Antibody variants against a bacterial RelE/ParE toxin

The target is a type II toxin-antitoxin system RelE/ParE family toxin: MHKYTVRIADSVVKKLSKLPTDVENKIVISIESLIHNPRPHGCKKLKARDGYRVRVGDYRIIYQIIDNILTVLVLDIGHRKDIYQ

The starting antibody Fv, numbered sequentially along each chain, is: VH: EVQLQQSGAELVKPGASVKLSCTASGFTLDIILIHWVKQRPEQGLEWIGRIQIRIGDTKYDPKFQGKATITADTSSNAAYLQLSSLTSEDTAVYFCARQGSALDYWGQGTLVTVSS VL: DIVLTQSPASLAVSLGQRATISCRASESLESLGITFLHWYQQKPGQPPKLLIYRASNLESGIPTRFSGSGSRTDFTLTINPVEADDVATYYCQQTSSDTNAFGGGTKLEIK

The predicted pose of the binder on its target:
């Protein structure tokens, strides 16, 4: 299995820093796992935009995969029940 | 591949300050959480605090508020620990460690000796 | 703040026997389906080395004679059988709260 580089948008880093420590740590664990498997069980291809999502508790991680340069771009995280978005 | 390199040993006088460095390299994730851990001679591990290098977000054990200041330089992937108003109680080895699920990568430690 | 209490403070075990080290937390370390309790080994003059993460997961490269168990507030590191190379101090750590904490350590010796 190829090893991917994971790049994370500034907005995501800022959102993570505002989360409770246990939530932040759980999300970071999930993001780190994308290094070894960018298409884990339970990931879903997005319909309305380019990319994928995975769920981590009550949160979703939105990311893109660029296979030819072995790169994952983490573009957003959000609470899955955030209707205001 | 993955490395945390710490700065060299320090011999300092009481009342002075010291700044220790920890440089991270070889990681494939661009969020790096660096923890600082103190260990006095023949004593256990004491958590000082941690920093998210990219944005400088810090958390401290209240015991080290006012004693320790953790900073970072994103361009060099380095974290720093500054210790102020040094006393003999600050004589210790100071480790940096990276957090994944746990503290899975550790620096070699930096000995700080506070001697009158 | 979460306090971790390790017991015993020191332990002497014959080669080939079982060593059991306890770590108790003042609050549950289970959150969001994850147990935020980890075990480290430290030999003199060396940095700590990760043994077990999230209570029961063996770190790559660590011998299978090390195992971790427990949940919520009560955790155990087991070394079975004890070998001469296991002479070290063992620490638990929690990462569920803003103030991470280490246990006080358990020194293992061969008797």
């Amino acid at each position: 299995m190829h090893k991917y580089t994971v790049r994370i948008a500034d907005s995501v880093v800022k959102k993570l820093s505002k989360l409770p420590t246990d939530v932040e740590n759980k999300i970071v664990i999930s993001i780190e796992s994308l290094i070894h498997n960018p298409r884990p069980h339970g990931c879903k291809k997005l319909k309305a935009r380019d990319g994928y999502r995975v769920r981590v508790g009550d949160y979703r991680i939105i990311y893109q995969i660029i296979d030819n340069i072995l790169t994952v771009l983490v573009l957003d995280i959000g609470h899955r029940k955030d209707i205001y978005q | 591949e993955v490395q945390l390199q710490q700065s060299g040993a320090e011999l300092v006088k009481p009342g002075a300050s010291v700044k220790l460095s920890c440089t991270a390299s070889g990681f494939t994730l661009d969020i790096i959480l660096i923890h600082w851990v103190k260990q006095r001679p023949e004593q256990g591990l004491e958590w000082i605090g941690r920093i998210q290098i990219r944005i400088g977000d810090t958390k401290y054990d209240p015991k080290f508020q006012g004693k320790a200041t953790i900073t970072a330089d994103t361009s060099s992937n380095a974290a720093y620990l500054q210790l102020s108003s040094l006393t003999s109680e600050d004589t210790a080895v100071y480790f940096c460690a990276r957090q994944g699920s746990a503290l899975d990568y550790w620096g070699q430690g930096t000995l700080v000796t506070v001697s009158s | 703040d979460i306090v971790l209490t390790q017991s015993p403070a020191s332990l002497a075990v014959s080669l080939g026997q079982r060593a059991t080290i306890s770590c108790r937390a003042s609050e549950s370390l289970e959150s969001l389906g994850i147990t935020f309790l980890h075990w480290y080994q430290q030999k003199p003059g060396q940095p700590p080395k990760l043994l077990i993460y999230r209570a029961s997961n063996l770190e790559s490269g660590i011998p299978t004679r090390f195992s971790g168990s427990g949940s919520r507030t009560d955790f155990t590191l087991t070394i079975n059988p004890v070998e001469a190379d296991d002479v070290a101090t063992y620490y638990c750590q929690q990462t569920s709260s803003d103030t991470n904490a280490f246990g006080g350590g358990t020194k293992l010796e061969i008797k």

All structures and effects on binding described here come from computational prediction, not from experiment.

How does heavy Q99→S / light S97→G compare with the starting design, the initial reference? It is a poorer predicted binder. Heavy Q99 hydrogen bonds to target N25, and serine, probably too short, loses that contact. Light 97 only grazes target T21 either way.

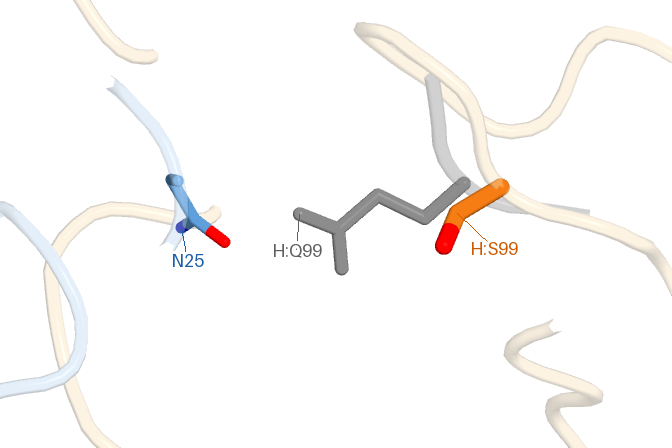
Heavy Q99→S beside target N25, with the old side chain gray, the new one orange and target residues blue. The close-ups each come from a single predicted structure, whose polar contacts are dashed; the discussion ignores those that don't recur across predictions.

What does heavy R50→N / light D98→I do? It is expected to reduce affinity sharply. In the reference, heavy R50 forms a salt bridge with target E24, and light D98 hydrogen bonds to target T21. Asparagine lacks the charge and isoleucine the polar group, and no reliable binding arrangement emerges.

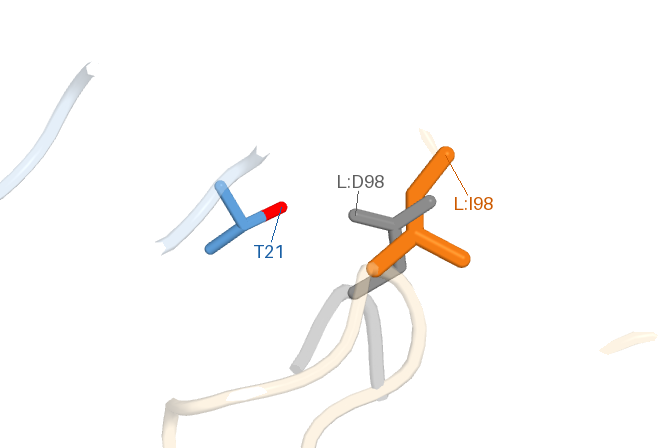
Light D98→I beside target T21.

How does heavy R50→Y / heavy I55→N / light T95→I fare? It is far inferior by the score, and its placement is uncertain. The charge facing target E24 disappears again, while a polar side chain replaces the isoleucine resting on target V13. Light T95 bonds to target N25 through its backbone, so the effect of replacing it is harder to infer.

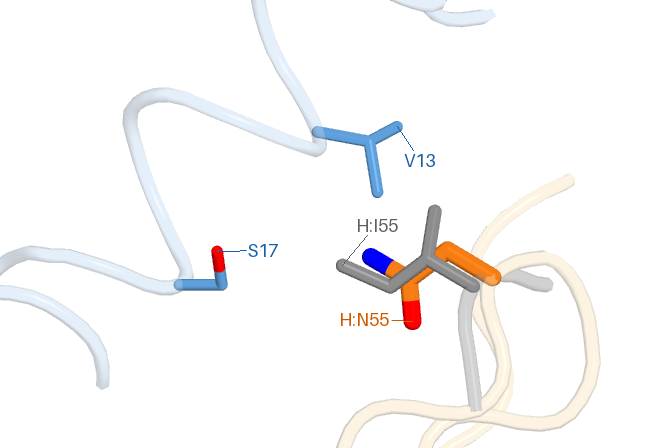
Heavy I55→N, laid onto the earlier design's pose, with target V13 and S17.

What follows from heavy R50→H / light S31→A / light D98→S? Predicted affinity falls steeply, with no dependable complex. Alanine lacks the hydroxyl that light S31 offers target D22, serine shortens the partner of target T21, and histidine is short and mostly neutral. Every variant replacing heavy R50 fares this way, suggesting that its salt bridge matters, though it never changes alone.

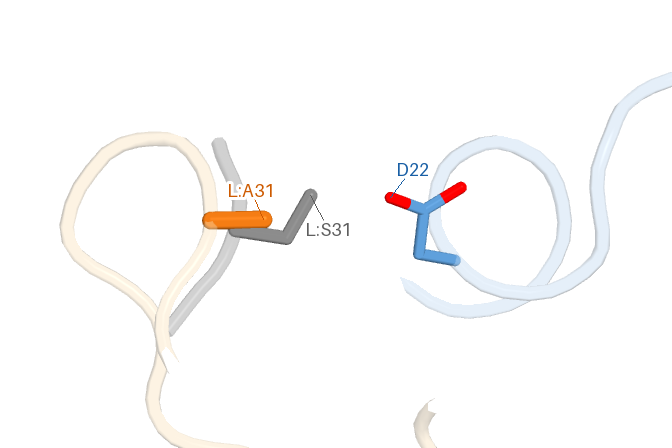
Light S31→A, laid onto the earlier design's pose, with target D22.

What is the effect of heavy Q99→H / heavy S101→V? The pair is predicted to be harmful. Histidine merely brushes target N25 and V28, losing glutamine's hydrogen bond. Valine, though more hydrophobic, makes less contact with target I29 than serine does.

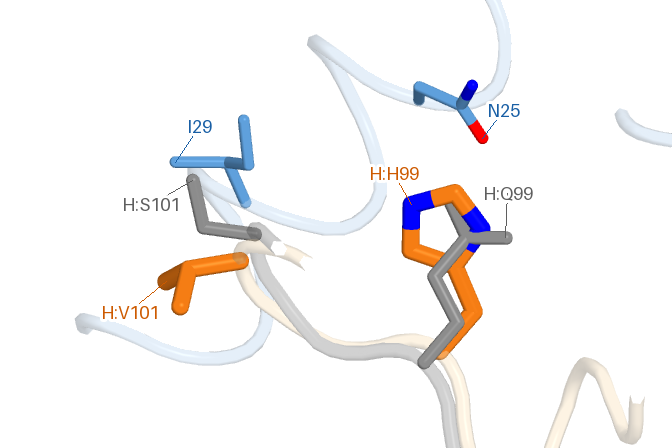
Heavy S101→V and heavy Q99→H with target N25 and I29.

Where does heavy R54→Y / heavy S101→R stand? It is a much poorer predicted binder and cannot be placed with confidence. Heavy R54 pairs with target D10, hydrogen bonds to the backbone of target I8 and lies against target V13. Tyrosine cannot supply that charge, and arginine at heavy 101 may be too bulky beside target I29.

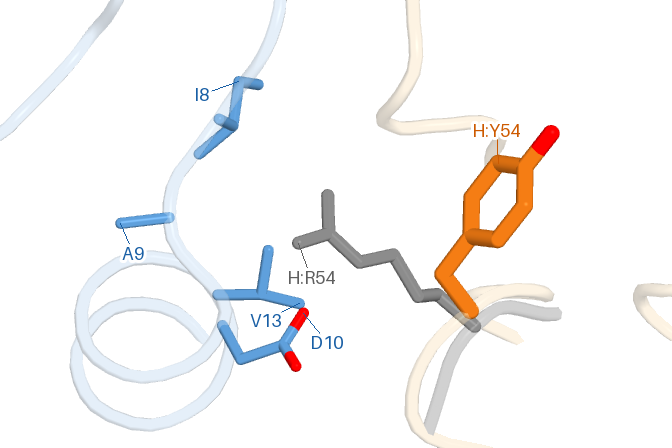
Heavy R54→Y with target I8, A9, D10 and V13.

What happens with heavy L29→F / light F36→K? A large loss of affinity is expected, and the modelled arrangement becomes unreliable. Heavy L29 nestles against target V6, I8 and E32, where a rigid ring may not fit. Lysine at light 36 could in principle pair with target D22, but it removes the aromatic surface lying against that residue.

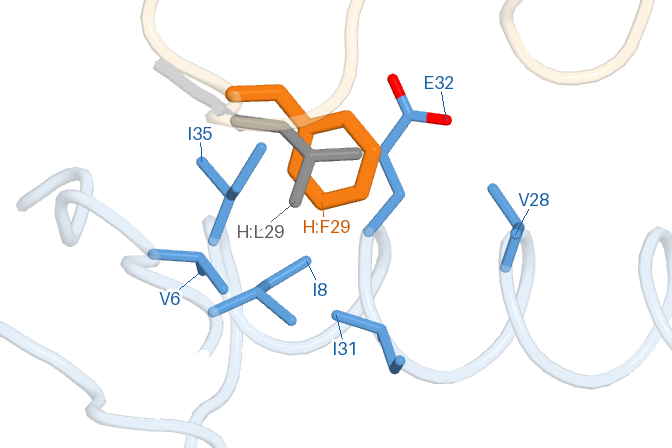
Heavy L29→F with target V6, I8, V28, I31, E32 and I35.

How does heavy T28→P / heavy L29→T perform? It is expected to enhance affinity and becomes the reference. Heavy T28 has a backbone hydrogen bond to target V6 and leans on target I35, whereas proline only skims the target strand. The new T29 gives up leucine's contacts with target I8 and E32, but bonds to the V6 backbone and packs against V6 and I35.

Elsewhere, heavy I32 reaches target I8 and heavy I55 reaches target K14, while heavy S101 leaves target I29. The pair may reseat the first heavy loop, but neither mutation can be credited alone.

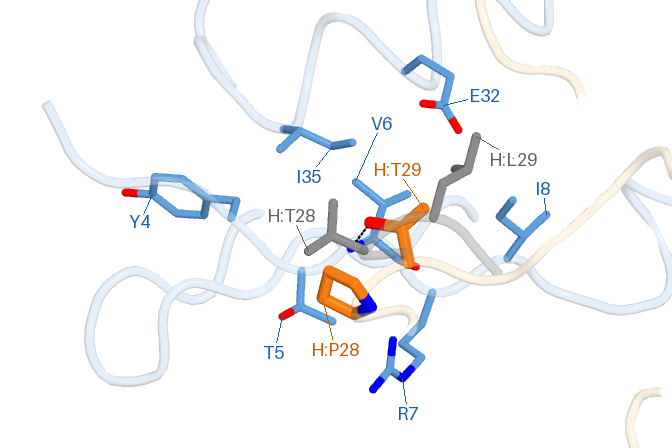
Heavy L29→T and heavy T28→P with target Y4, T5, V6, R7, I8, E32 and I35.

What comes of heavy D30→I / heavy Q99→H? The variant is far inferior by the score, with no trustworthy placement. Heavy D30 forms a salt bridge with target R7 and hydrogen bonds to the backbone of target V6 and I8. Isoleucine keeps a backbone but loses the carboxylate. Q99→H appeared earlier without unsettling the complex, which casts suspicion on the loss of D30.

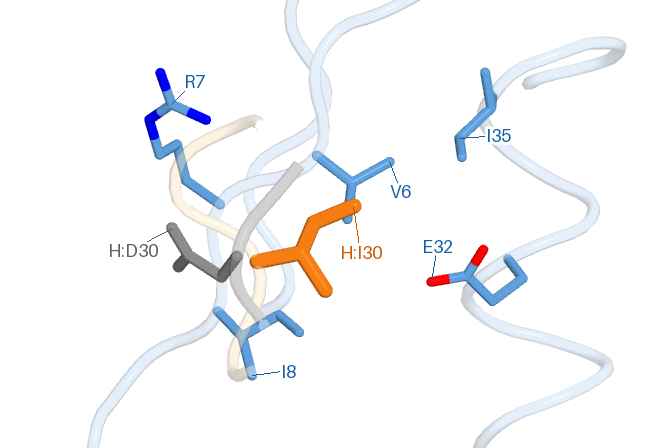
Heavy D30→I, laid onto the earlier design's pose, with target V6, R7, I8, E32 and I35.

How does heavy I55→V / light S96→I compare? This is a better predicted binder and takes over as the reference. Valine keeps isoleucine's contacts with target V13 and K14 and adds S17, perhaps because a smaller hydrophobic group settles closer to the helix. Light 96 stays at the fringe of target T21 and D22, so contacts reveal little about its share.

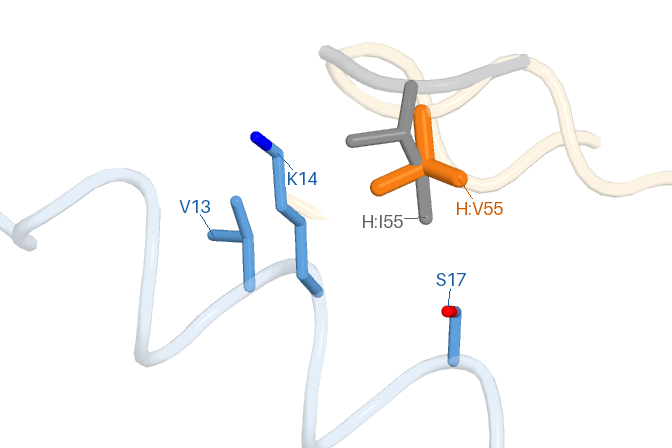
Heavy I55→V with target V13, K14 and S17.

What about heavy I31→L / heavy R54→K / light N100→W? Together they are predicted to be helpful, and all are carried forward. Heavy I31 has no stable contact in the reference, but leucine reaches a hydrophobic patch formed by target I8, L16, V28 and I31. Lysine retains the salt bridge to target D10 and packs against I8 and D10, though arginine's backbone bond and V13 contact go. Tryptophan only brushes target T21 and N25.

Heavy K59 also gains a salt bridge to target E24, heavy L33 meets target V28 and heavy P28 meets target K3, while heavy T29, D30 and I32 lose some packing on the target strand. Burying leucine is a plausible source of the gain, but is not tested alone.

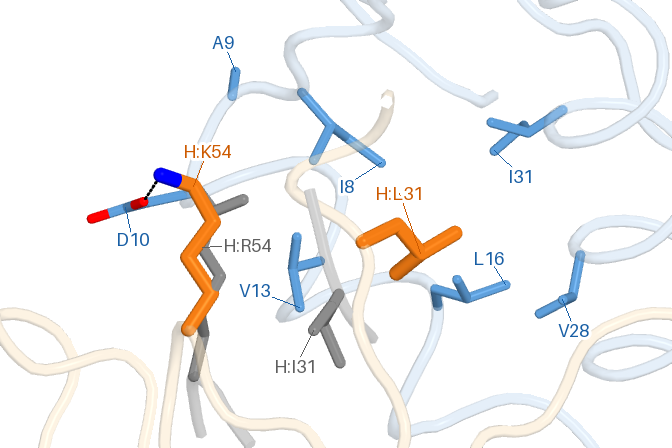
Heavy R54→K and heavy I31→L with target I8, A9, D10, V13, L16, V28 and I31.

What does heavy T29→I / heavy D30→W / heavy L33→K bring? It is expected to reduce affinity greatly, and no convincing complex forms. Tryptophan removes the charge facing target R7, lysine puts a charge where leucine touches hydrophobic target V28, and isoleucine enlarges the residue beside target I35. Any of these could contribute.

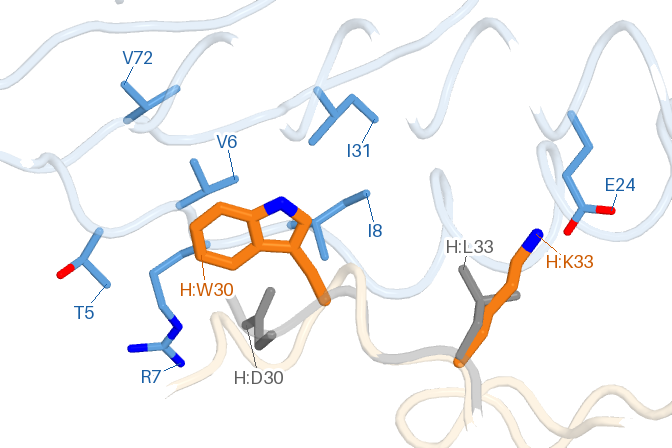
Heavy D30→W and heavy L33→K, laid onto the earlier design's pose, with target T5, V6, R7, I8, E24, I31 and V72.

How does heavy L33→A / light L32→V / light F36→Y turn out? It is inferior by the score. Alanine loses contact with target V28. Valine keeps the backbone bond to target K26, but not leucine's packing on target D22, V23 and K26. Tyrosine preserves the ring's contacts and adds a hydrogen bond to the D22 backbone, apparently too little to offset the shortened leucines.

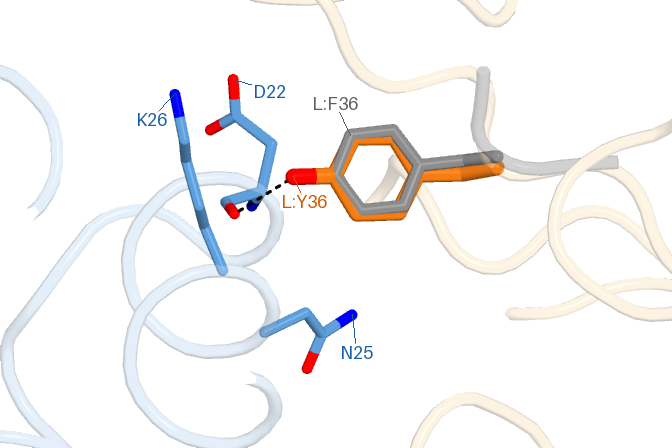
Light F36→Y with target D22, N25 and K26.

What results from light I96→N / light W100→Y? The pair is predicted to be harmless but no real gain, so the reference stays. Light 96 remains peripheral. Tyrosine turns tryptophan's glancing contacts into packing on target T21 and a hydrogen bond to target N25, a reminder that added contacts need not improve a prediction.

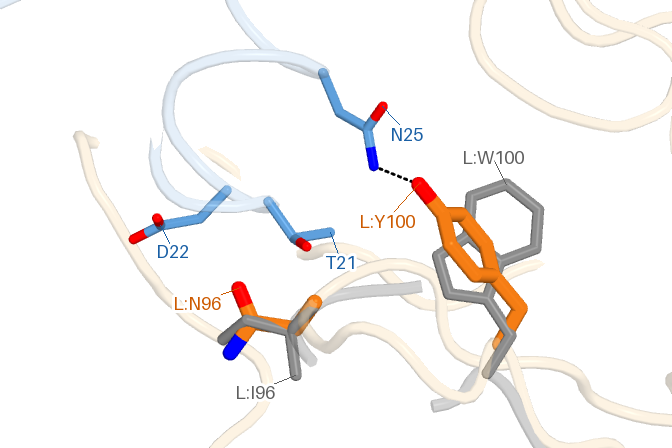
Light W100→Y and light I96→N with target T21, D22 and N25.

How does heavy T29→L / heavy D57→R / heavy R98→K fare? It is a far poorer predicted binder. Leucine trades threonine's contact with target I35 for V6, I8, I31 and E32, while heavy L31 loses target I31, so the two leucines may compete for space. Arginine at heavy 57 still touches target S17 but brings its positive charge near target K18. Lysine keeps the salt bridge to target E32, yet heavy D104 now lies near that same acid. Both like-charge pairings are probably unfavorable.

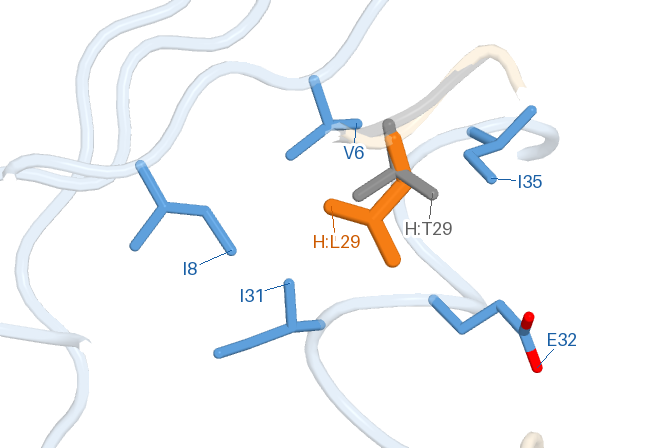
Heavy T29→L with target V6, I8, I31, E32 and I35.

What does heavy K54→F / light W100→D do? It is predicted to be very harmful, and the antibody shifts on the target. Phenylalanine loses lysine's salt bridge to target D10 and its packing on I8, while aspartate loses tryptophan's faint contacts. With the earlier tyrosine variant, this suggests that heavy 54 needs a positive charge.

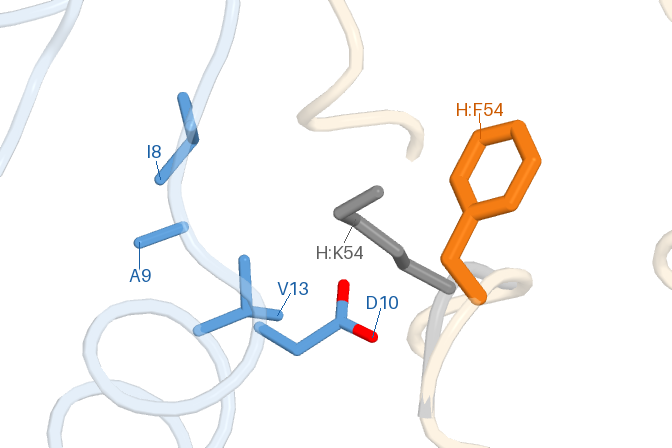
Heavy K54→F with target I8, A9, D10 and V13.

And heavy L31→S / light T95→S / light D98→S? These are expected to reduce affinity. Of the hydrophobic patch, heavy S31 touches only target I8. Light S95 keeps the backbone bond to target N25, but light S98 loses the hydrogen bond to target T21. Heavy T29 and L33 also lose their packing, and heavy D104 approaches target E32, consistent with a looser fit.

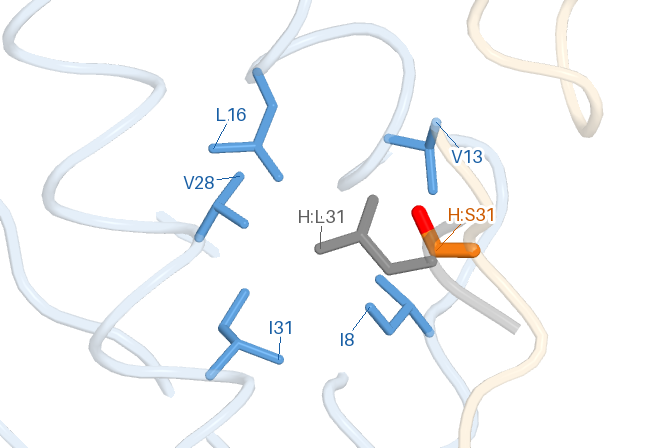
Heavy L31→S with target I8, V13, L16, V28 and I31.

The best design overall combines heavy T28→P / L29→T / I31→L / R54→K / I55→V with light S96→I / N100→W. It is a far better predicted binder than the start, with a confidently modelled interface: VH: EVQLQQSGAELVKPGASVKLSCTASGFPTDLILIHWVKQRPEQGLEWIGRIQIKVGDTKYDPKFQGKATITADTSSNAAYLQLSSLTSEDTAVYFCARQGSALDYWGQGTLVTVSS VL: DIVLTQSPASLAVSLGQRATISCRASESLESLGITFLHWYQQKPGQPPKLLIYRASNLESGIPTRFSGSGSRTDFTLTINPVEADDVATYYCQQTISDTWAFGGGTKLEIK

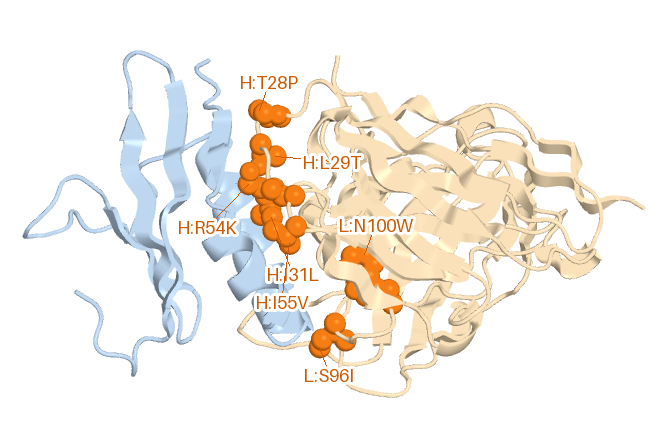
The whole final complex, with the target pale blue, the binder pale orange and side chains that differ from the start as orange spheres.

Although the mutations all come in groups, the predictions favor a hydrophobic center surrounded by matched charges. Leucines at heavy 31 and 33 cover the patch around target I8, L16, V28 and I31, and valine suits heavy 55 beside target V13. Proline and threonine at heavy 28 and 29 lead into D30, which binds the target strand and pairs with R7. Positive side chains belong at heavy 50 and 59 for target E24, heavy 54 for D10 and heavy 98 for E32.

Along target T21 to K26, the predictions favor hydrogen bonding from heavy Q99, light S31 and light D98, with leucine at light 32 and an aromatic ring at light 36. Light 96 and 100 appear more tolerant. They disfavor removing the charges at heavy 30, 50 or 54, shrinking the packing leucines, enlarging heavy 29 and placing a positive charge near target K18.